# Designing a minibinder for a hemerythrin-like domain-containing protein from Alphaproteobacteria

Target sequence: MELAHAQMLRLCALLEEVADSLPASIDRRKCMMIACELEPLVRGIHRFEEETLLPAYERVLEQRGRGRGSVERLRAEHIEDECFAGELTEALLVLGRDGSVDNPEALGFMLRGFFEAQRRHVAFEREHVLPEIGCVEA

Starting binder sequence: MELDEYLEEMAEQAKKYVKDFGKNPKSRKVVIKFLKRRIRVLKELIKVFPNKEFSKSAKKLYKFLKKILDELEKKEKKDQ

Structure prediction before any mutation:
């Protein structure tokens, strides 16, 4: 799990660099690289979480008589963020191919919306999910 | 509960995005794409979480986003 979080946070840092580069200092190769890797990485991390992390967390919540609301929210975020990653991939392909986009400010807002959401998602898992699973094992 | 909070956050983010970018013809297409994504996601969430109260809340948000989307698409067509 810690490796997946590190990969996601590295992706967030790369996306932030792209957002900070708008409109003037665009690294087109970086944009193309991210566009190729974004969706596979996001979907792969989500698959691992849904197959392993979330079932373990759900068992802990059930054992403690707690509701499934946080698991449901994390799954909802996965659905949103996979769709969002697809839209970012398209925008990054345009930016990488053309060196510009019609509205760099709107693209920047879109990029920040995505990586900030991922950082909150990782933070929740690190603060609440992993410790509770670890407590059961200990 | 937490899904209800998620829906409220979606609504607030949509309002902010429309406010910040929806009036400008150069950014309006980006807002339209954003709203279409949110509507698509809401439809999927209803399938995944078939709870009656969640479905009611999600449909309410869908109608809100659809109204805004329709207004923006009308403006996009007029400006062309």
């Amino acid at each position: 799990m810690e490796l997946a979080h590190a990969q996601m946070l590295r992706l967030c840092a790369l996306l932030e660099e792209v957002a900070d580069s708008l409109p003037a200092s665009i690294d087109r190769r970086k944009c193309m690289m991210i566009a190729c890797e974004l969706e596979p990485l996001v979907r792969g991390i989500h698959r691992f979480e849904e197959e392993t992390l979330l079932p373990a967390y759900e068992r802990v919540l059930e054992q403690r008589g707690r509701g499934r609301g946080s698991v449901e929210r994390l799954r909802a975020e996965h659905i949103e963020d996979e769709c969002f990653a697809g839209e970012l991939t398209e925008a990054l392909l345009v930016l990488g191919r053309d060196g510009s986009v019609d509205n760099p400010e709107a693209l920047g807002f879109m990029l920040r919306g995505f990586f900030e959401a991922q950082r909150r998602h990782v933070a929740f898992e690190r603060e609440h999910v992993l410790p509770e699973i670890g407590c059961v094992e200990a | 509960m937490e899904l209800d909070e998620y829906l409220e956050e979606m609504a607030e983010q949509a309002k902010k995005y429309v406010k910040d970018f929806g009036k400008n013809p150069k950014s309006r297409k980006v807002v339209i794409k954003f709203l279409k994504r949110r509507i698509r996601v809401l439809k999927e969430l209803i399938k995944v979480f078939p709870n009656k109260e969640f479905s009611k809340s999600a449909k309410k948000l869908y109608k809100f986003l659809k109204k805004i989307l329709d207004e923006l698409e009308k403006k996009e067509k007029k400006d062309q």

All structures and effects on binding described here came from computational prediction, and none was measured.

## E9L/R37Q/R40F

With E9L/R37Q/R40F, computed binding fell far below that of the starting design, the first incumbent. Binder Glu9 had formed a salt bridge with target Arg73. On the binder's second helix, Arg37 had paired with target Glu80 and Glu87, and Arg40 with Glu87. Neutral replacements cannot form these charge pairs, which may explain why the variant could not be placed reliably.

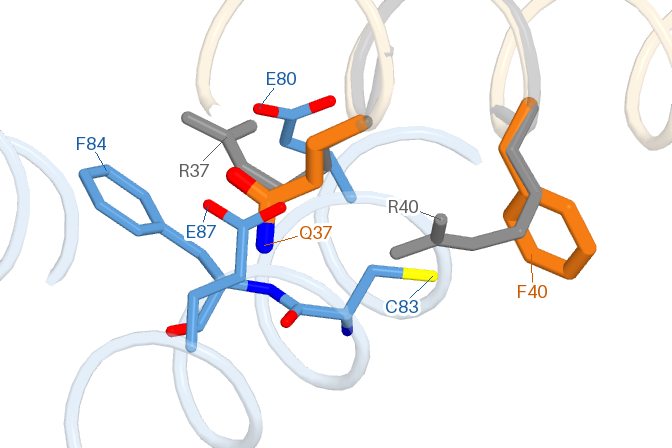
R37Q/R40F laid onto the earlier pose by target Glu80, Cys83, Phe84 and Glu87, with old side chains gray, new ones orange and target residues blue. Dashes in these pictures mark polar contacts in a single prediction; only those that persist from model to model count as bonds in the text.

## E9F/V48D

E9F/V48D was predicted to be severely damaging, and no dependable binding mode emerged. The binder again gave up its salt bridge to target Arg73, while a charged aspartate replaced the valine that had rested against hydrophobic target Ile79. Either could have been responsible.

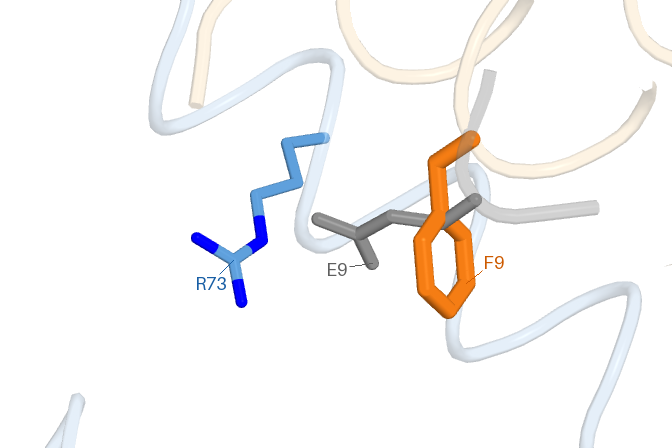
E9F beside target Arg73.

## K26R/K52P

K26R/K52P left predicted affinity essentially unchanged and was not kept. Binder Lys26 had only grazed target Asp102 and Asn103, whereas arginine hydrogen-bonded to the Asp102 backbone, to no evident benefit. Binder position 52, in the third helix, had no lasting target contact as either residue.

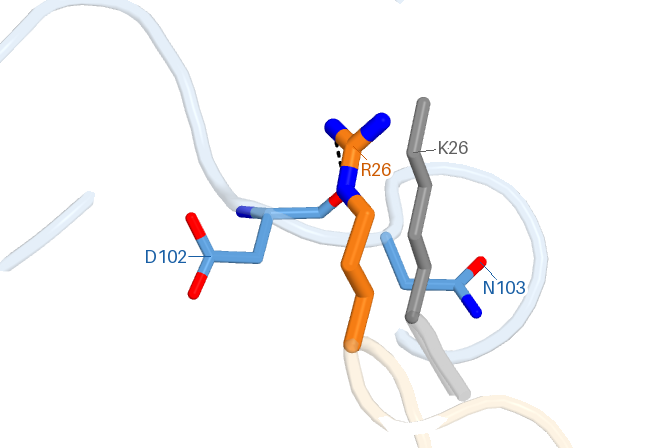
K26R near target Asp102 and Asn103.

## L3F/Y17F/L45F

For L3F/Y17F/L45F, predicted affinity decreased sharply. Binder Leu3 had lain against target Glu72, Tyr17 against Phe109, and Leu45 against Ala76 and Ile79. The variant's placement was uncertain. Rigid rings may have fitted poorly where the leucines sat, although the missing tyrosine hydroxyl could also have mattered.

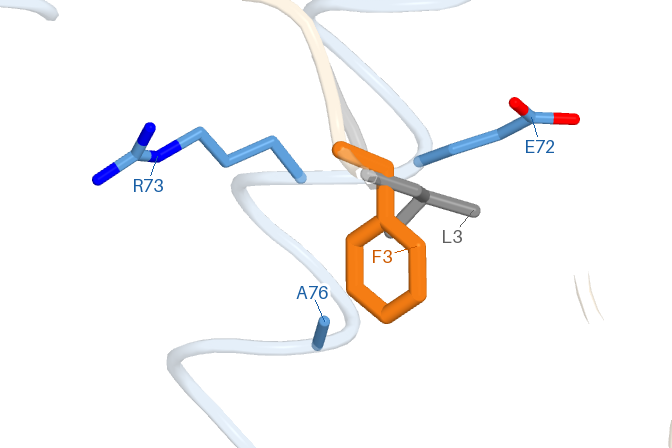
L3F laid onto the earlier pose near target Glu72, Arg73 and Ala76.

## F21L/K29E

F21L/K29E was computed to be highly favorable and became the incumbent. Binder Phe21, in the first helix, had spread across target Glu105, Ala106 and Phe109; the smaller leucine touched just Phe109. Binder Lys29 had lacked a steady partner, but glutamate lay against target Asn103 and hydrogen-bonded to it.

Elsewhere, binder Tyr6 gained a hydrogen bond to target Glu80, and binder Met1 settled against target Arg73 and Phe124 as binder Glu2 withdrew from target Ser70 and Arg73. Such distant effects suggested that the whole binder had seated itself a little differently.

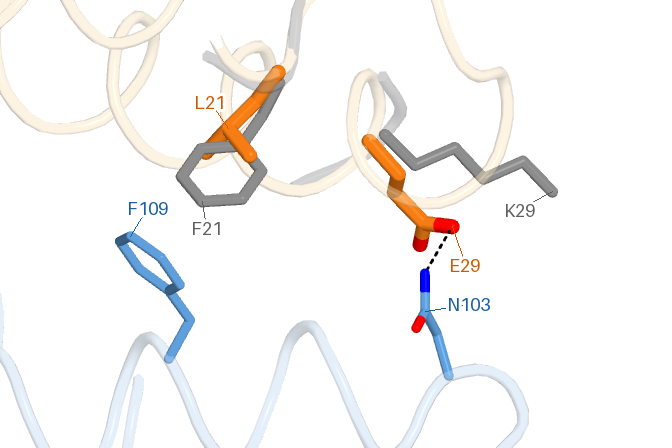
F21L/K29E by target Asn103 and Phe109, with the old binder laid onto the new pose.

## E2H/K26N/L45E

Computed binding went down steeply with E2H/K26N/L45E, leaving no credible pose. Binder Glu2 had touched target Gly69, and the hydrogen bond from Lys26 to target Asn103 had used backbone atoms that asparagine also has. The likeliest problem was therefore L45E, which put a charge on the nonpolar patch of target Ala76 and Ile79.

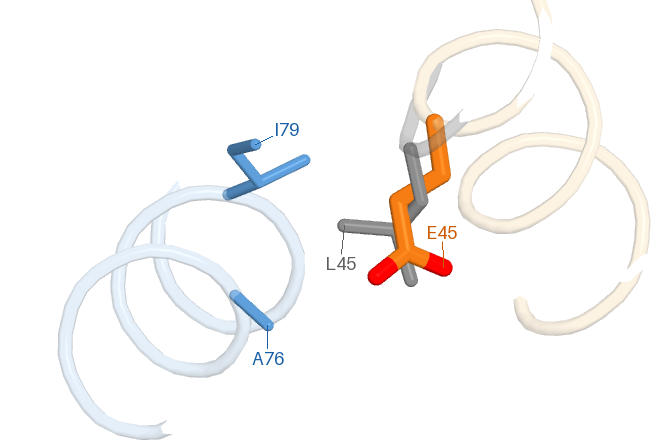
L45E laid onto the earlier pose beside target Ala76 and Ile79.

## E12Q/K26R

E12Q/K26R was computed to be unfavorable. Binder position 12 had no steady contact before or after. The binder adopted another pose, in which Arg26 left target Asn103 for salt bridges with Glu50 and Glu82 and contact with Ile79. K26R had been harmless earlier, and the contacts did not explain the move.

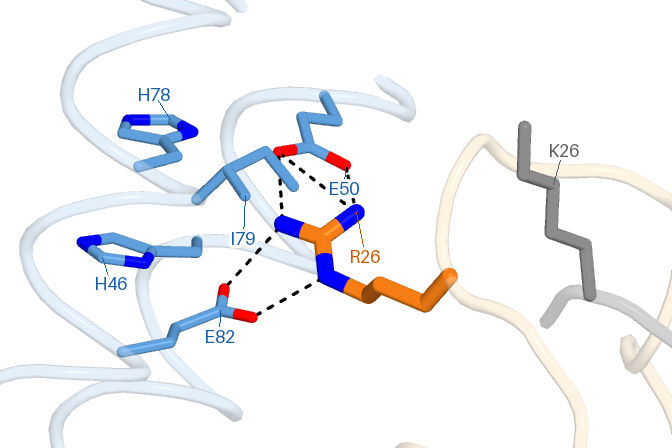
K26R among target His46, Glu50, His78, Ile79 and Glu82, with the old binder laid onto the new pose.

## D4I/E29K/E44K

D4I/E29K/E44K was predicted to be tolerated, without displacing the incumbent. Binder position 4 stayed clear of the target, while Lys44 kept the glutamate's contact with target Ile79 and also reached Cys83. Restoring binder Lys29 removed the hydrogen bond to target Asn103, and binder Met1 lost its contacts. Unless the other changes compensated, this suggested that the earlier gain owed more to Leu21 than to Glu29.

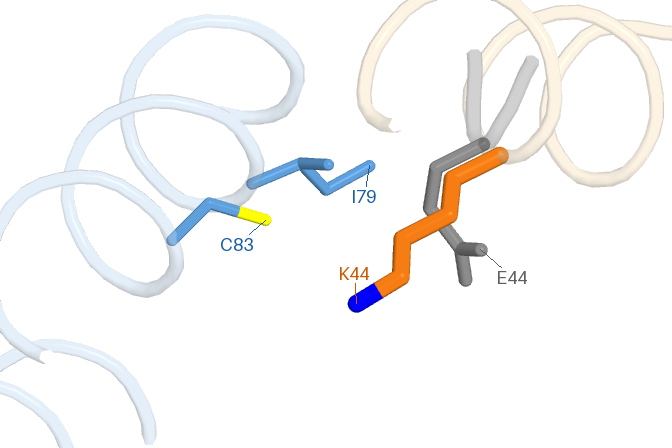
E44K next to target Ile79 and Cys83.

## M1E/R40K

Predicted affinity decreased with M1E/R40K. Binder Met1 had leaned on target Arg73 and Phe124, but glutamate found no stable partner. Binder Lys40 touched target Cys83 instead of pairing with Glu87 as arginine had. Since the previous variant shed the Met1 contacts without a net cost, the lost salt bridge seemed the better explanation.

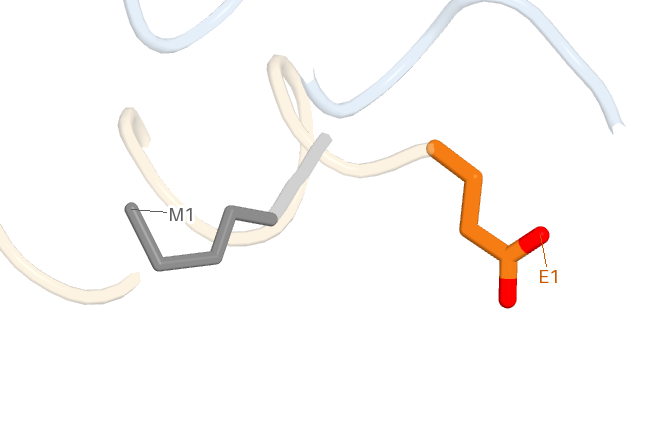
M1E, with the old binder laid onto the new pose and no target residue near enough to draw.

## E5P/L21I

E5P/L21I was predicted to be very damaging, with no trustworthy pose. Binder Glu5 had only brushed target Arg73, but proline lacks a backbone NH and could have distorted the first helix. Isoleucine, branching closer to the backbone, may also have failed to reproduce the fit of binder Leu21 on target Phe109.

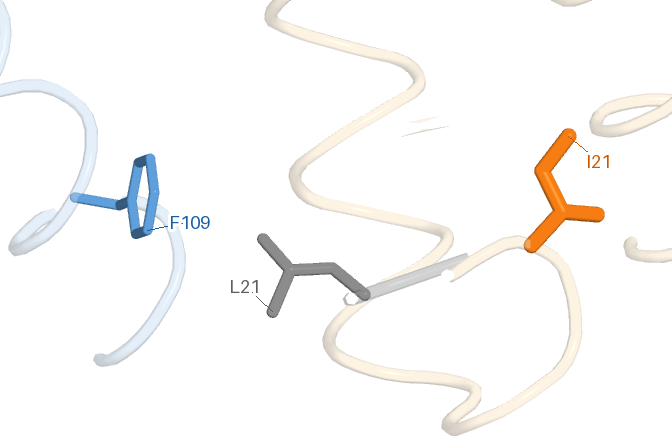
L21I laid onto the earlier pose beside target Phe109.

## E44Q/L45Y

With E44Q/L45Y, computed binding dropped heavily and the binder's position became uncertain. Both original residues had touched target Ile79, and Leu45 also Ala76. Binder position 44 had already accepted a charge reversal, so suspicion fell on the tyrosine, probably too bulky for the leucine's place.

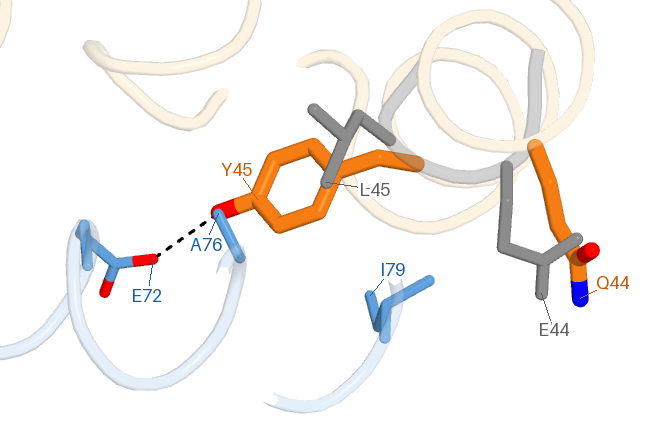
E44Q/L45Y by target Glu72, Ala76 and Ile79.

## Y17K/R38E

Y17K/R38E was computed to be strongly unfavorable. Binder Tyr17 had packed against target Phe109, and Arg38 had paired with Glu80, which a glutamate would tend to repel. The binder moved to a different pose, with Lys17 bridging to target Glu82 and Glu38 bridging to target Arg43 but lying near the like-charged Glu39. These new pairs evidently did not make up for the original interface.

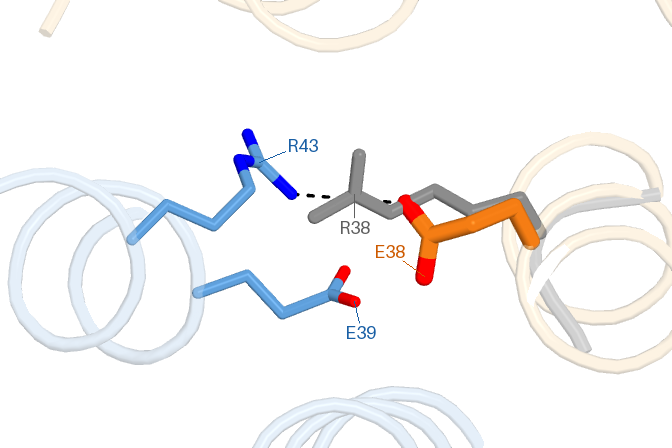
R38E near target Glu39 and Arg43, with the old binder laid onto the new pose.

## L3E/K26R/F49M

L3E/K26R/F49M greatly decreased predicted affinity and yielded no reliable complex. Binder Leu3 and the loop residue Phe49 had both rested on target Glu72, with Phe49 also covering Ala76. Glutamate at position 3 would face a like charge, and methionine lacks the ring's flat surface. Arg26, at the site of the backbone bond to target Asn103, could not be cleared either, given its mixed history.

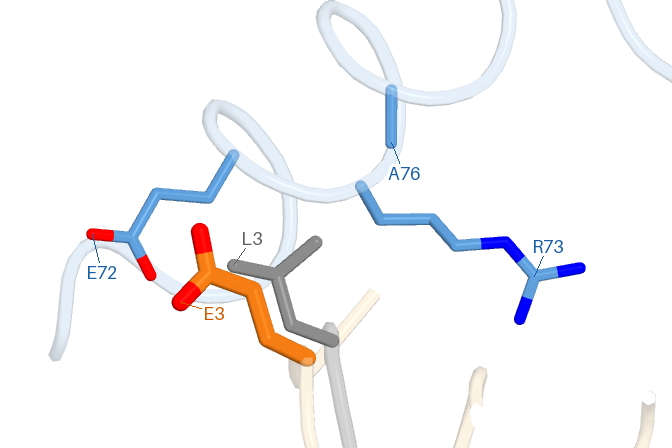
L3E laid onto the earlier pose near target Glu72, Arg73 and Ala76.

## R37S/R38Q

Computed binding plunged with R37S/R38Q, and no pose was convincing. The binder's arginines had neutralized target Glu80 and Glu87, while the long Arg37 side chain had also lain along Cys83 and Phe84. Serine and glutamine offer no positive charge, which probably left this acidic patch poorly matched.

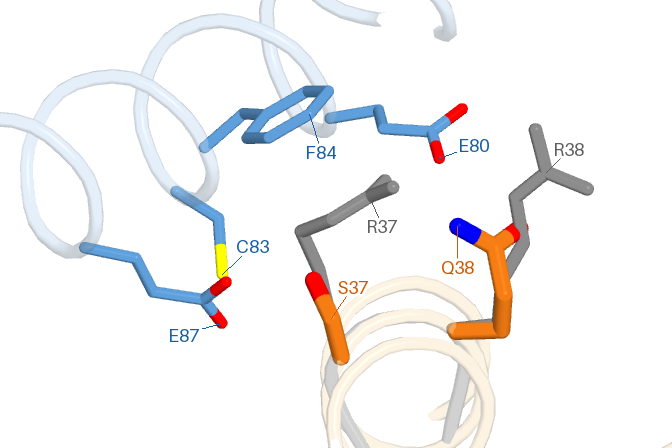
R37S/R38Q laid onto the earlier pose by target Glu80, Cys83, Phe84 and Glu87.

## V30G/K33L/E44K

V30G/K33L/E44K was predicted to be advantageous and became the incumbent. Binder Val30 had packed against target Ala106 and Phe109, which glycine scarcely reached. Leu33 only skimmed target Glu87 and Met110, much as lysine had skimmed Met110, and Lys44 again added target Cys83 to Ile79.

Nearby, binder Lys26, Glu29 and Val31 gained contact with target Glu105, Ala106 and Phe109, respectively. Removing the valine may have let this end of the helix approach more closely, though no change was tested alone.

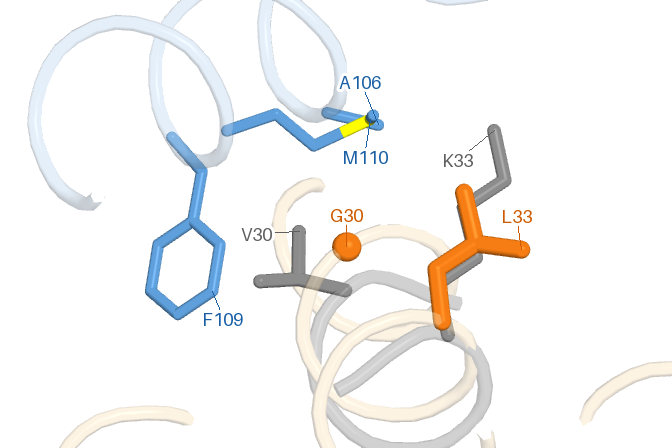
V30G/K33L near target Ala106, Phe109 and Met110.

## M10Y/D70E

Computed binding went up with M10Y/D70E, and this variant took over as the incumbent. Binder Met10 had hardly reached target Glu80, whereas tyrosine lay against it and donated a hydrogen bond. Binder position 70 remained away from the target, making Tyr10 the more plausible source of the gain.

Binder Tyr6 also gained a hydrogen bond to the target Ala76 backbone, and binder Leu21 and Glu29 renewed their packing on target Phe109 and Asn103. In exchange, binder Val31 left Phe109, and binder Arg37 lost its Glu80 salt bridge and Cys83 contact.

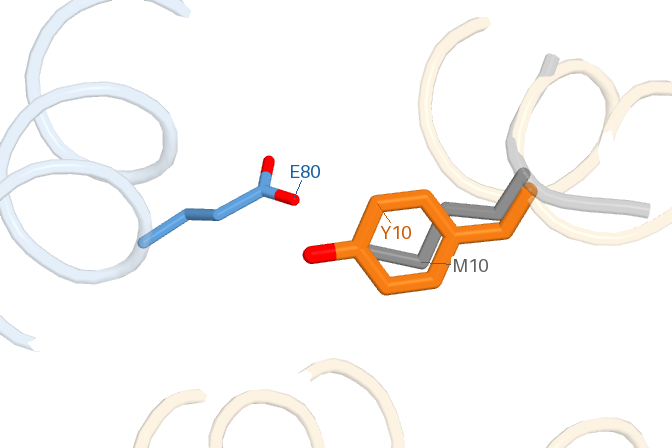
M10Y beside target Glu80.

## Y6F/K26R

Y6F/K26R made no appreciable difference to predicted affinity and was set aside. Binder Phe6 still packed on target Arg73 and Ala76, but lost the Glu77 contact and the hydrogen bonds to Ala76 and Glu80. Binder Arg26 kept the lysine's contacts with target Asn103 and Glu105. The ring at position 6 thus appeared to matter more than its hydroxyl.

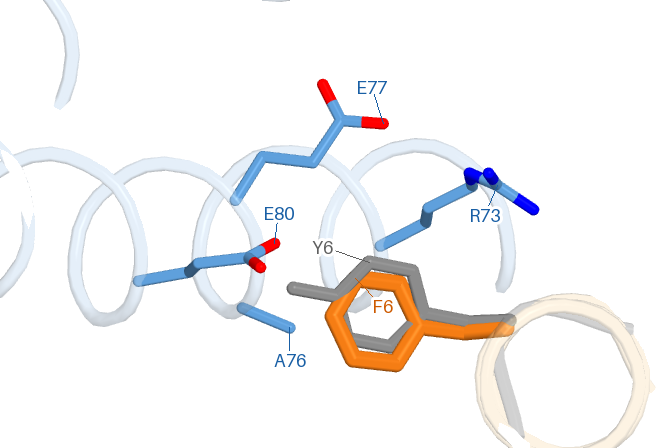
Y6F among target Arg73, Ala76, Glu77 and Glu80.

## E5R/K26R

E5R/K26R was computed to be neutral, so the incumbent stood. Binder position 5 barely reached target Arg73 with either charge. Binder Arg26 retained the backbone bond to target Asn103, packed there instead of on Glu105, and bonded to the Asp102 backbone. Both positions seemed peripheral enough to absorb these changes.

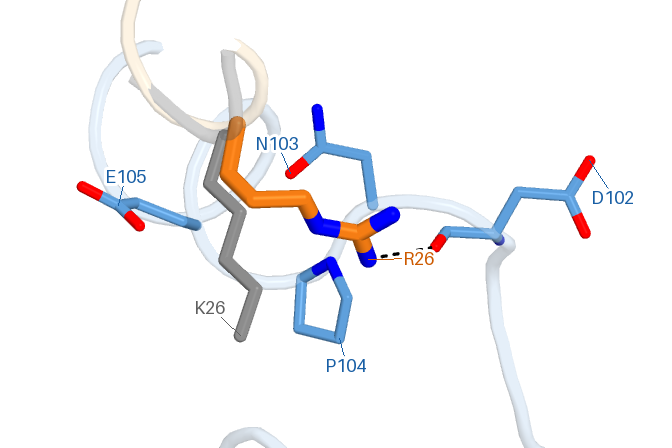
K26R by target Asp102, Asn103, Pro104 and Glu105.

## Y17I/E29Y/R37H

With Y17I/E29Y/R37H, predicted affinity decreased substantially, although much of the packing survived. Binder Ile17 still touched target Phe109, and Tyr29 still touched Asn103 and Ala106, without the glutamate's hydrogen bond. Binder His37 hydrogen-bonded to target Glu87 in place of a salt bridge. Binder Arg38 also lost its pairing with target Glu80, and binder Tyr6 and Lys26 lost hydrogen bonds. The weakened polar network probably accounted for the decline.

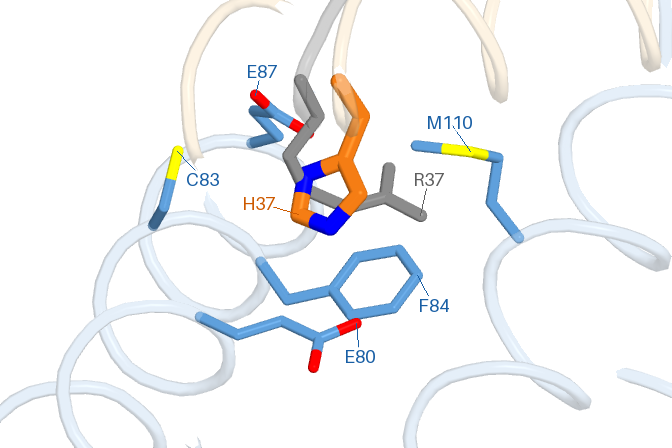
R37H among target Glu80, Cys83, Phe84, Glu87 and Met110.

## What the predictions favor on this target

The best design carried M10Y/F21L/K29E/V30G/K33L/E44K/D70E. Its modelled interface was confident, and its computed binding far exceeded that of the start.

Final binder sequence: MELDEYLEEYAEQAKKYVKDLGKNPKSREGVILFLKRRIRVLKKLIKVFPNKEFSKSAKKLYKFLKKILEELEKKEKKDQ

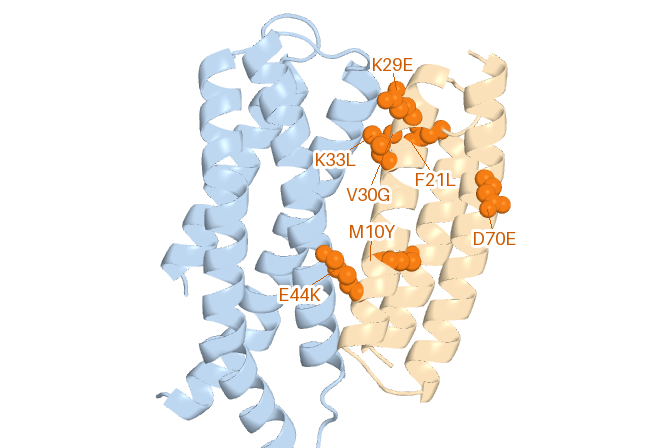
The final complex, with the target pale blue, the binder pale orange and side chains that differ from the start as orange spheres.

Because changes always came in groups, these preferences are inferences. The predictions favored arginines at binder positions 37, 38 and 40 facing target Glu80 and Glu87, a tyrosine at 10 bonding to Glu80, and a glutamate at 9 opposite target Arg73. Every variant that replaced one of those charged residues had lower computed binding, even the one with lysine at 40.

Around target Glu72, Ala76, Ile79 and Cys83, they favored nonpolar packing from binder Leu3, Val41, Leu45, Val48 and Phe49, with an aromatic ring at 6 and room for lysine at 44. Near target Phe109 and Ala106, they favored binder Tyr17, Leu21 and possibly little bulk at 30, while the bond from binder Glu29 to target Asn103 looked optional.

They argued against charges at binder positions 3, 45 and 48, rings in place of Leu3 or Leu45, and proline early in the first helix. Extra hydrogen bonds from binder position 26 brought no predicted gain, and new salt bridges in a displaced pose came with lower predicted affinity.